# Varying a minibinder against Martelella heme oxygenase

The target is heme oxygenase from Martelella.

Target sequence: MELLAELRNNTSDLHQRLDRAVSRTPFASPEGYQRFLLMHARVLPQVERWLSAQPLYATLPGDRLRTAALARDLEALALSMPAGACVAGNSSSVAGLAYVLEGSRLGARYLLGQLAKAGAPYPVAFLRYGEGEDHWTSFRAWLAAQPANQSAVATAVTSARALFDAYLEAVCHLEGAQAQ

Starting binder: SSARERFERKYERVVELYRRYRGKLTEEEREVFEQMMDIFEEALSNDDYDDEDFLMYEDFIRYPGERVEDILRRVR

Predicted structure:
């Protein structure tokens, strides 16, 4: 049983739902980009705080915590860090939560390209975080070394799905606030 | 890798369709094509990616691909 393949196959539905939800506003518009940053801001800081306290997460090489970069971007836009969701807890899988956060790095270059085409001076510390590091490749190697028995897979999938749900709830909240 | 080759063929197809139909597309529709092409280009720029890496990018292109198909039904 391959943990990466199980995580991907069992979260693809939620990933597709999230992509549809975030695509309702053009990404490189001021509203779209602010919504993208605030979506992460409602979810990522709590999860990173929890992960950074886990001994297993410390075995994943490289500097990966993006909360500070996100906070700098929000400050540059005169936005406050919002109250976050509480997603990660004692029953959570380090591998499952890390999968979602590390997977979110994929595609950063095309997103930066979209912002550049818009020509506005967007703050991009979050999207540029870790440029020159091979975070995805080292994460894959680390993930391949993790337990992949049925129980470990089930727990990882449950945690990854909960994190996608938190992102969907964040998007929903942000759309509701803007519709008012 | 076989996933890389499939990705290359899909990319070439999208580029050809964009070139063929670009003049019939709205600004927003052009952005959808360009987003999909940018995702392909990012994935393909990584020479050391294997099949599992390309399968990750398949999830990223699914929704843009659906939108491209919808656009093509309108302009064909």
């Amino acid at each position: 049983m391959e943990l990466l393949a199980e995580l991907r196959n069992n979260t693809s539905d939620l990933h597709q739902r999230l992509d549809r939800a975030v695509s309702r506003t053009p990404f490189a518009s001021p509203e779209g980009y602010q919504r993208f940053l605030l979506m992460h801001a409602r979810v990522l800081p709590q999860v990173e705080r929890w992960l950074s306290a886990q001994p297993l997460y410390a075995t994943l090489p490289g500097d990966r915590l993006r909360t500070a970069a996100l906070a700098r971007d929000l400050e540059a836009l005169a936005l406050s860090m919002p109250a976050g969701a509480c997603v990660a807890g004692n029953s959570s899988s380090v591998a499952g939560l890390a999968y979602v956060l590390e997977g979110s790095r994929l595609g950063a270059r095309y997103l930066l390209g979209q912002l550049a085409k818009a020509g506005a001076p967007y703050p991009v510390a979050f999207l540029r975080y870790g440029e020159g590091e091979d975070h995805w490749t080292s994460f894959r190697a680390w993930l391949a070394a993790q337990p992949a028995n049925q129980s470990a897979v089930a727990t990882a999938v449950t945690s990854a799905r909960a994190l996608f749900d938190a992102y969907l709830e964040a998007v929903c909240h942000l759309e509701g606030a803007q519709a008012q | 890798s076989s996933a890389r080759e499939r990705f290359e063929r899909k990319y070439e197809r999208v580029v050809e369709l964009y070139r063929r139909y670009r003049g019939k597309l709205t600004e927003e529709e052009r952005e959808v094509f360009e987003q999909m092409m940018d995702i392909f280009e990012e994935a393909l720029s990584n020479d050391d990616y294997d099949d599992e890496d390309f399968l990750m990018y398949e999830d990223f292109i699914r929704y843009p691909g659906e939108r491209v198909e919808d656009i093509l039904r309108r302009v064909r």

All structures and outcomes here are computed predictions, untested by experiment.

## The binder's second and third helices

The binder with p.Asp38Glu + p.Ile39Val is predicted to fall far short of the starting design. On helix 2, Glu38 keeps the salt bridge to target Lys117 but loses aspartate's contact with target Tyr110, which the smaller Val39 still touches. Binder Glu42 also loses a backbone hydrogen bond to target Arg109, suggesting that this helix sits less snugly.

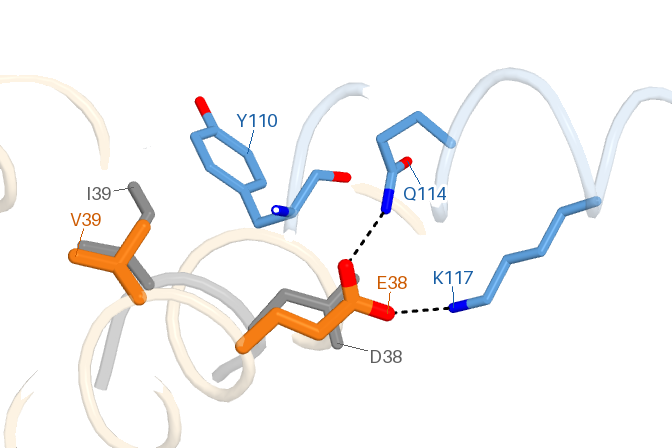
The p.Asp38Glu + p.Ile39Val mutations beside target Tyr110, Gln114 and Lys117, with old side chains gray, new ones orange and target residues blue. Each close-up shows one of several predicted models, with close polar atoms joined by dashes; only those that persist from model to model count as bonds in the text.

The p.Leu55Trp + p.Met56His variant's predicted affinity sinks far below that of the current lead, still the starting design. On helix 3, Leu55 lies against target Arg8, while Met56 nestles among target Arg8, Tyr99, Leu106 and Trp136. The variant has no reliable pose, perhaps because rigid rings fit poorly where flexible, nonpolar chains did.

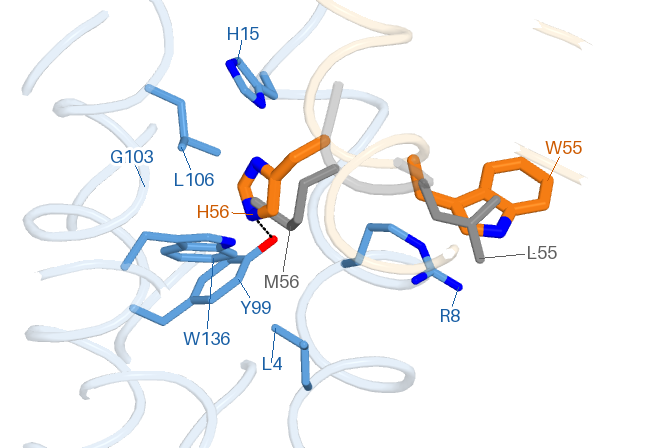
The p.Leu55Trp + p.Met56His mutations near target Arg8, Tyr99, Leu106 and Trp136.

Following p.Ile39Val + p.Phe60Val, the binder is expected to bind more weakly. Val39 again retains target Tyr110. Phe60 rests against target His15 and Leu106, whereas valine only grazes Leu106 and Gly107, so lost nonpolar contact is a plausible cost. Binder Asp59's hydrogen bond to target Ser12 also disappears, as does Glu42's to the target Arg109 backbone.

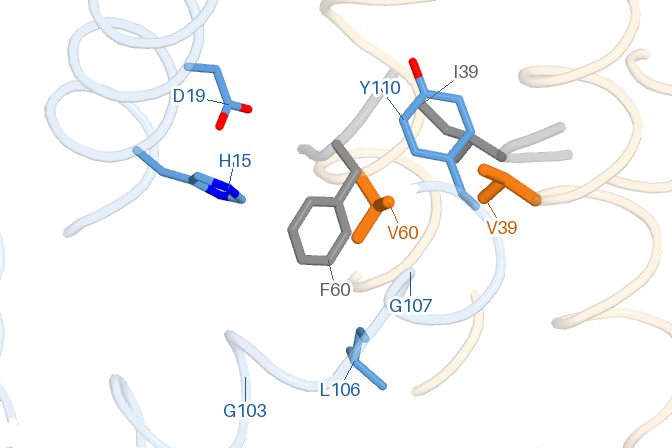
The p.Ile39Val + p.Phe60Val mutations with target His15, Leu106, Gly107 and Tyr110.

## Around the binder's loop

Applying p.Glu52Ile + p.Leu55Gln yields a much looser binder in the prediction. Glu52, early in helix 3, forms a salt bridge with target Arg8 and touches target Leu4 and Arg140; isoleucine keeps only Leu4. Gln55 stays against Arg8 and adds a hydrogen bond involving backbone. New salt bridges elsewhere apparently cannot compensate, and binder Glu42 loses its hydrogen bonds to the backbone of target Gly107, Arg109 and Tyr110.

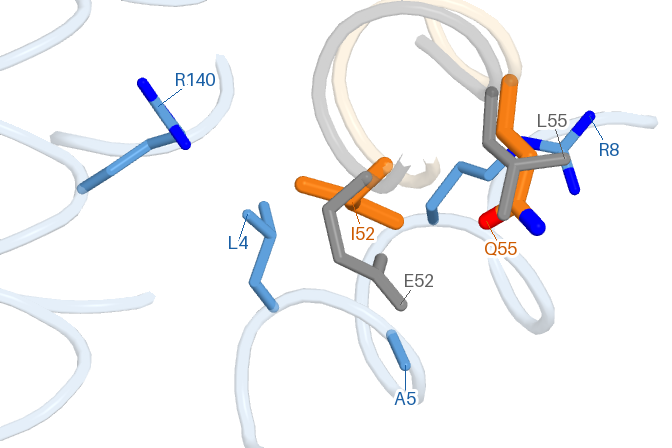
The p.Glu52Ile + p.Leu55Gln mutations beside target Leu4, Arg8 and Arg140.

The binder with p.Asp50Trp + p.Asp53Ser is predicted to underperform the current lead badly. Asp50 in the loop and Asp53 in helix 3 both pair with target Arg140, and Asp53 hydrogen-bonds to target Trp136. Neither replacement is negatively charged, which may explain why no dependable pose emerges.

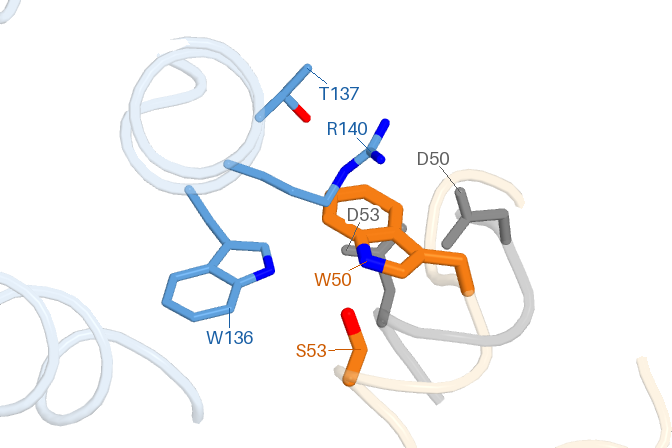
The p.Asp50Trp + p.Asp53Ser mutations near target Trp136 and Arg140.

The p.Asp48Lys + p.Arg62His variant's predicted affinity rises above the current lead's. In the loop, Asp48 sits near the like-charged target Asp134; lysine removes that repulsion, though it scarcely reaches the aspartate. On helix 3, His62 stays against target Gln16 and hydrogen-bonds to it, replacing arginine's bond to target Ser12. Either change could be responsible. Both are carried forward, despite the loss of binder Glu34's salt bridge to target Lys117.

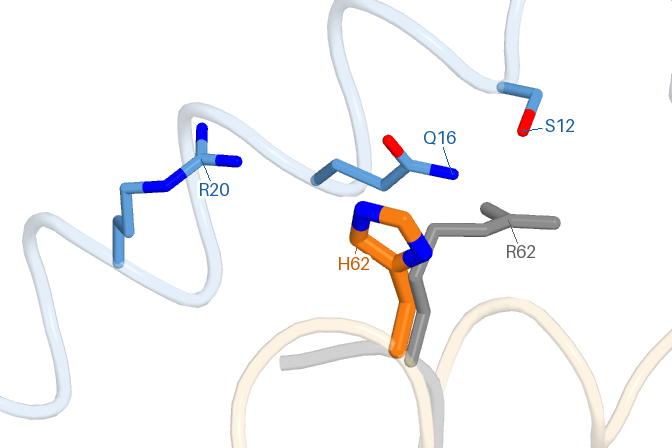
The p.Arg62His mutation with target Ser12, Gln16 and Arg20.

## Helix 3 and its neighbours

Following p.Asp59Arg + p.Glu66His, modelled binding is much weaker. Asp59 hydrogen-bonds to target Ser12 and Gln16, while Arg59 engages only target His15. His66 makes no lasting contact, forfeiting glutamate's salt bridge to target Arg20. Both mutations make the binder more positive opposite an arginine-rich surface, a likely disadvantage.

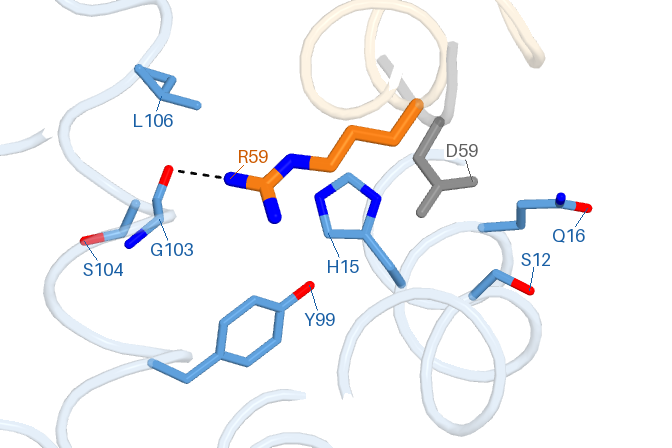
The p.Asp59Arg mutation near target Ser12, His15 and Gln16.

Introducing p.Ser45Trp + p.Tyr63Asp gives a far looser predicted binder. On helix 2, Trp45 leans on target Arg109 where serine made a hydrogen bond. Asp63 gains a salt bridge and a backbone hydrogen bond with target Arg20, but loses tyrosine's contact with target Ser23. New polar contacts do not guarantee improvement, though either mutation could carry the cost.

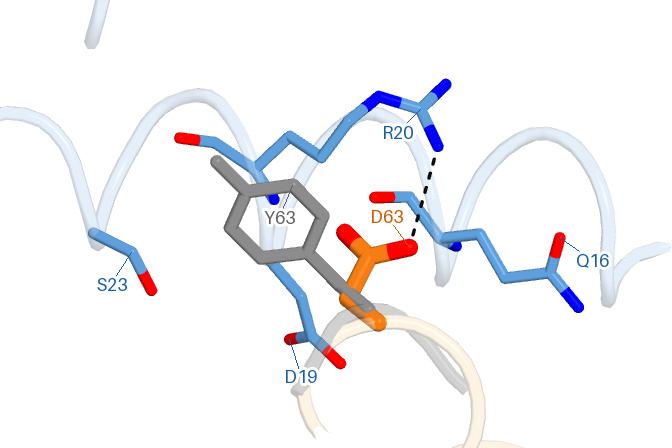
The p.Tyr63Asp mutation beside target Arg20 and Ser23.

The binder with p.Met56Gly + p.Tyr63Gln is expected to trail the current lead by a wide margin. Glycine removes the side chain lying among target Tyr99, Leu106 and Trp136, and tends to destabilize helices. Glutamine replaces the ring resting on target Arg20 and Ser23. The variant cannot be placed reliably, so these explanations remain inferences.

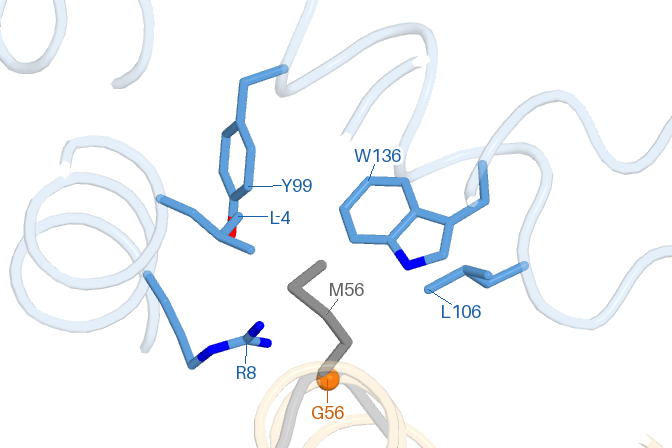
The p.Met56Gly mutation with target Arg8, Tyr99, Leu106 and Trp136.

The p.Glu42Lys + p.Met56Phe variant's computed affinity drops far below the current lead's, without a trustworthy pose. Glu42 lies against target Gly107, Arg109 and Tyr110, accepting a hydrogen bond from the Tyr110 backbone. Lysine cannot accept that bond and brings positive charge toward Arg109. Phenylalanine keeps position 56 hydrophobic but may be too rigid.

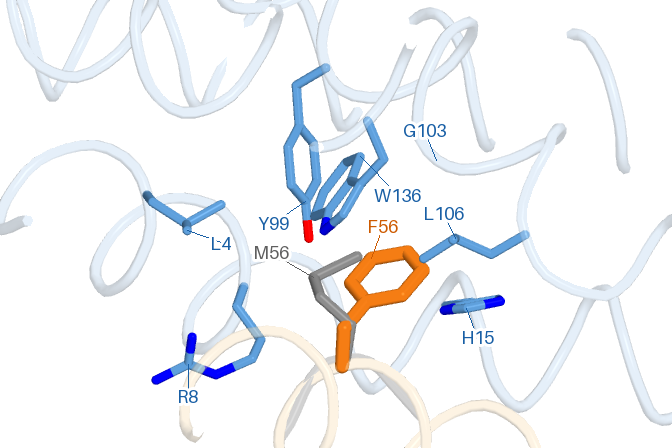
The p.Met56Phe mutation near target Tyr99, Leu106 and Trp136.

Following p.Tyr49Ile + p.Phe60His, the binder is predicted to bind far more weakly, and its placement becomes uncertain. Loop residue Tyr49 only brushes target Leu106 and Trp136, whereas Phe60 sits against target His15 and Leu106. A smaller, polar ring may suit that leucine poorly, although the loop mutation could also matter.

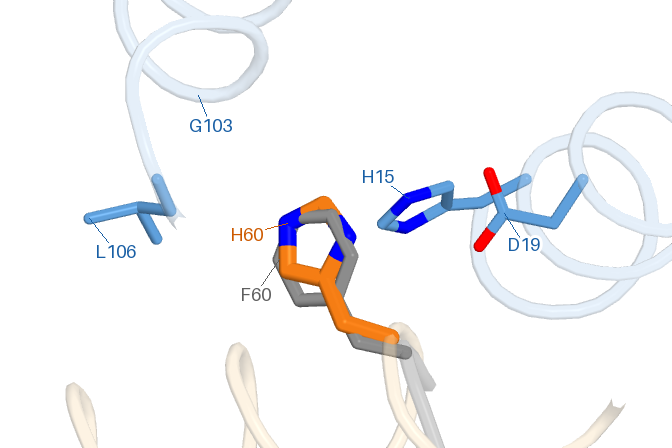
The p.Phe60His mutation beside target His15 and Leu106.

Applied to the current lead, p.Tyr57Trp + p.Asp59Phe yields a tighter predicted binder. The larger Trp57 keeps target Leu106 and also reaches Gly107. Phe59 gives up aspartate's hydrogen bonds and spreads across target Arg8, Ser12, His15 and Gln16. Broader packing plausibly outweighs these losses, along with binder Phe60's contact with His15 and binder His62's hydrogen bond to Gln16. Both mutations join the current lead.

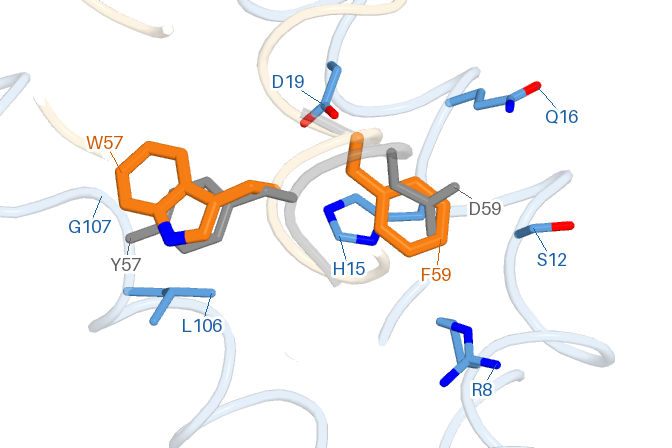
The p.Tyr57Trp + p.Asp59Phe mutations with target Arg8, Ser12, His15, Gln16, Leu106 and Gly107.

## The arginine contacts and the rim

The binder with p.Glu42Met + p.Asp53Asn is predicted to fall well behind the current lead. In that lead, Glu42 forms a salt bridge with target Arg109, and Asp53 with target Arg140. The replacements are roughly similar in size but neutral, so the lack of a convincing pose suggests that charge matters at one or both sites.

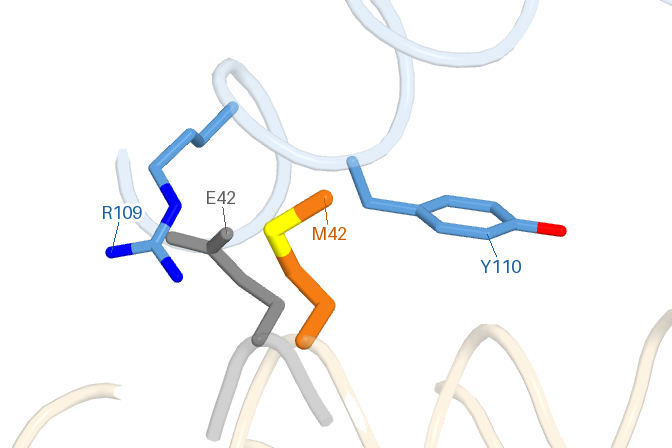
The p.Glu42Met mutation beside target Arg109 and Tyr110.

The p.Gln35Asn + p.Leu55Lys variant's predicted affinity lies far below the current lead's. On helix 2, Asn35 packs against target Tyr110 and hydrogen-bonds to target Gln114, both of which glutamine merely skims. Lys55, however, puts positive charge beside target Arg8, a plausible source of repulsion. Binder Phe59 and Phe60 also lose contact with target Gln16 and Gly107, respectively.

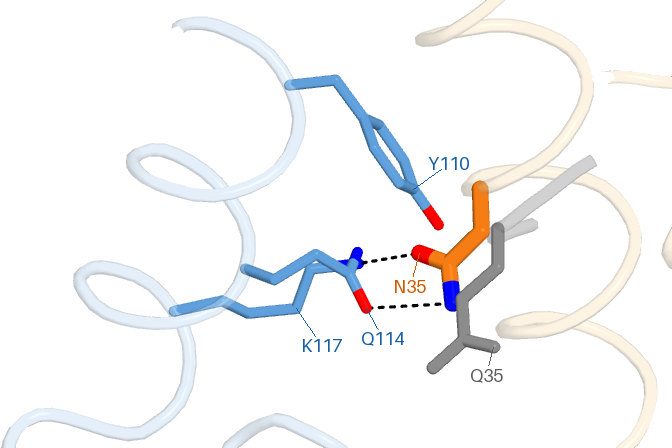
The p.Gln35Asn mutation near target Tyr110, Gln114 and Lys117.

Following p.Tyr49Met + p.Glu52Thr, binding is expected to weaken sharply, and no clear pose is found. Tyr49 hardly contacts target Leu106, though it might support the loop. Threonine cannot reproduce Glu52's salt bridge to target Arg8, a loss shared with the earlier isoleucine variant.

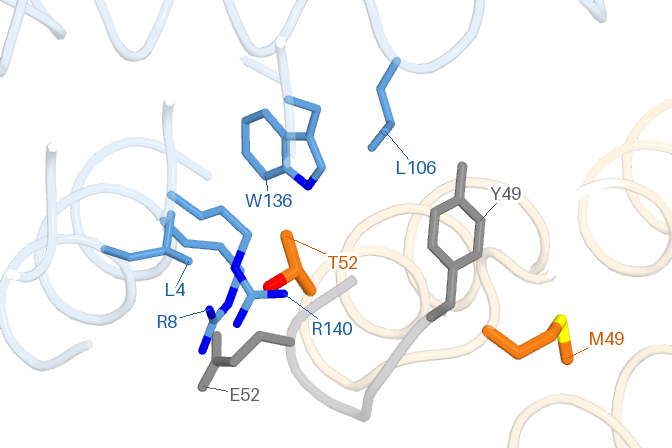
The p.Tyr49Met + p.Glu52Thr variant laid onto the earlier design's pose, near target Arg8, Leu106 and Arg140.

Combining p.Gln35Asn + p.Tyr63Leu produces a much looser modelled binder. This time Asn35 only skirts target Tyr110, Gln114 and Lys117. Leu63 keeps target Arg20 but exchanges Ser23 for Asp19. The pose shifts, separating binder Glu42, Glu52 and Leu55 from target Tyr110, Leu4 and Arg8, respectively. The local contacts do not explain that shift.

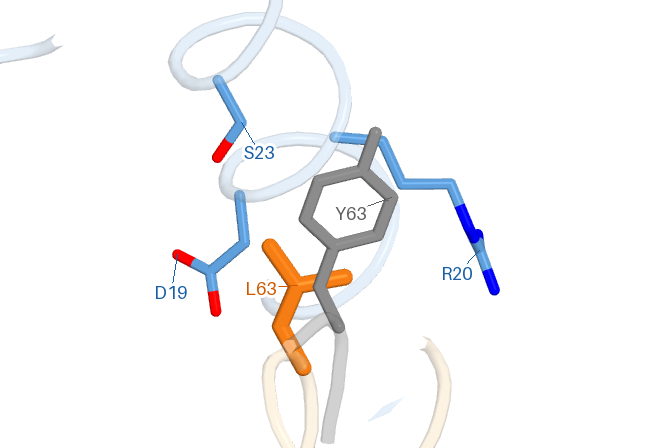
The p.Tyr63Leu mutation with target Asp19, Arg20 and Ser23.

The binder with p.Phe59Asp + p.Tyr63Leu is predicted to roughly match the current lead, which stays in place. Asp59 loses the ring's contacts with target Arg8 and Gln16 but hydrogen-bonds to target Ser12. Binder Phe60 regains target His15, and binder His62 its hydrogen bond to Gln16. Leu63 again touches target Asp19 and Arg20. Leucine is thus tolerable in this combination, and Phe59 appears dispensable; Trp57 may have supplied the earlier gain, though it is never tested alone.

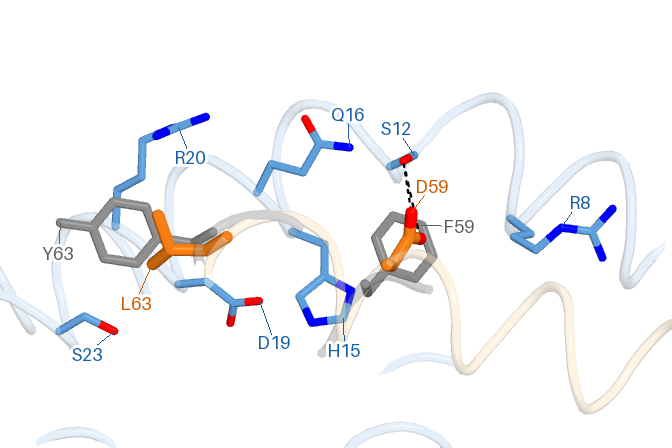
The p.Phe59Asp + p.Tyr63Leu mutations beside target Ser12, His15, Asp19 and Arg20.

The p.Gln35Phe + p.Met56Phe variant's predicted affinity sinks far beneath the current lead's, with no credible pose. Gln35 has little contact with target Tyr110 and Gln114 to lose, whereas Met56 lies among target Arg8, Tyr99, Leu106 and Trp136. Suspicion again falls on replacing methionine, though added bulk at position 35 could contribute.

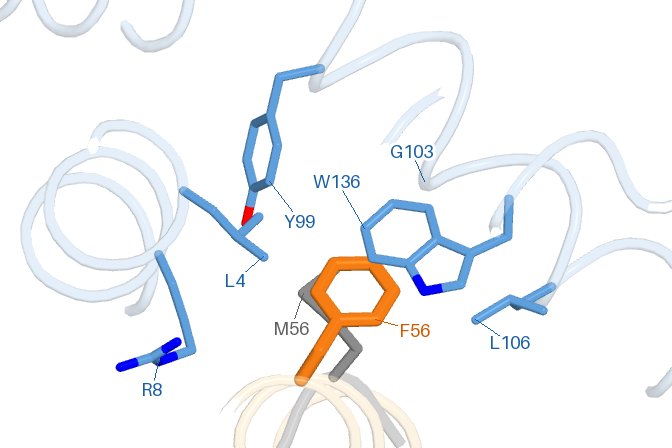
The p.Met56Phe mutation among target Arg8, Tyr99, Leu106 and Trp136.

## The whole interface

The best design carries p.Asp48Lys + p.Tyr57Trp + p.Asp59Phe + p.Arg62His. It is predicted to bind far better than the starting design, with a confidently modelled interface.

Final binder: SSARERFERKYERVVELYRRYRGKLTEEEREVFEQMMDIFEEALSNDKYDDEDFLMWEFFIHYPGERVEDILRRVR

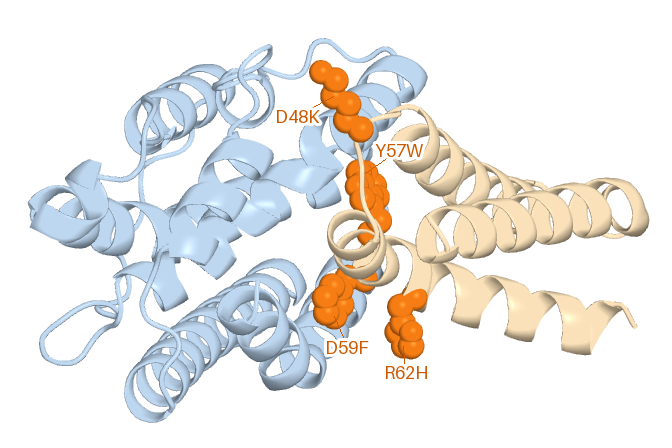
The final complex, with the target pale blue, the binder pale orange and side chains that differ from the start as orange spheres.

The predictions favor a nonpolar core on binder helix 3: flexible Met56 among target Tyr99, Leu106 and Trp136, with the large rings of Trp57 and Phe60 over target Leu106 and Gly107. Binder Leu55 supplies neutral packing against target Arg8. Position 59 accommodates phenylalanine or aspartate, and position 63 tyrosine or, alongside Asp59, leucine.

Around that core, they favor acidic binder residues facing the target's positive charges: Asp38 with Lys117, Glu42 with Arg109, Asp50 and Asp53 with Arg140, Glu52 with Arg8, and Glu66 with Arg20. Binder Ile39 adds packing on target Tyr110. Near target Asp134 the preference appears to reverse, with binder Lys48 favored in combination with His62.

Because every variant pairs mutations, these assignments remain inferences. The predictions argue against replacing Met56, shrinking Phe60 or making it polar, neutralizing the salt-bridging acids, and placing positive side chains at binder positions 42, 55 or 59.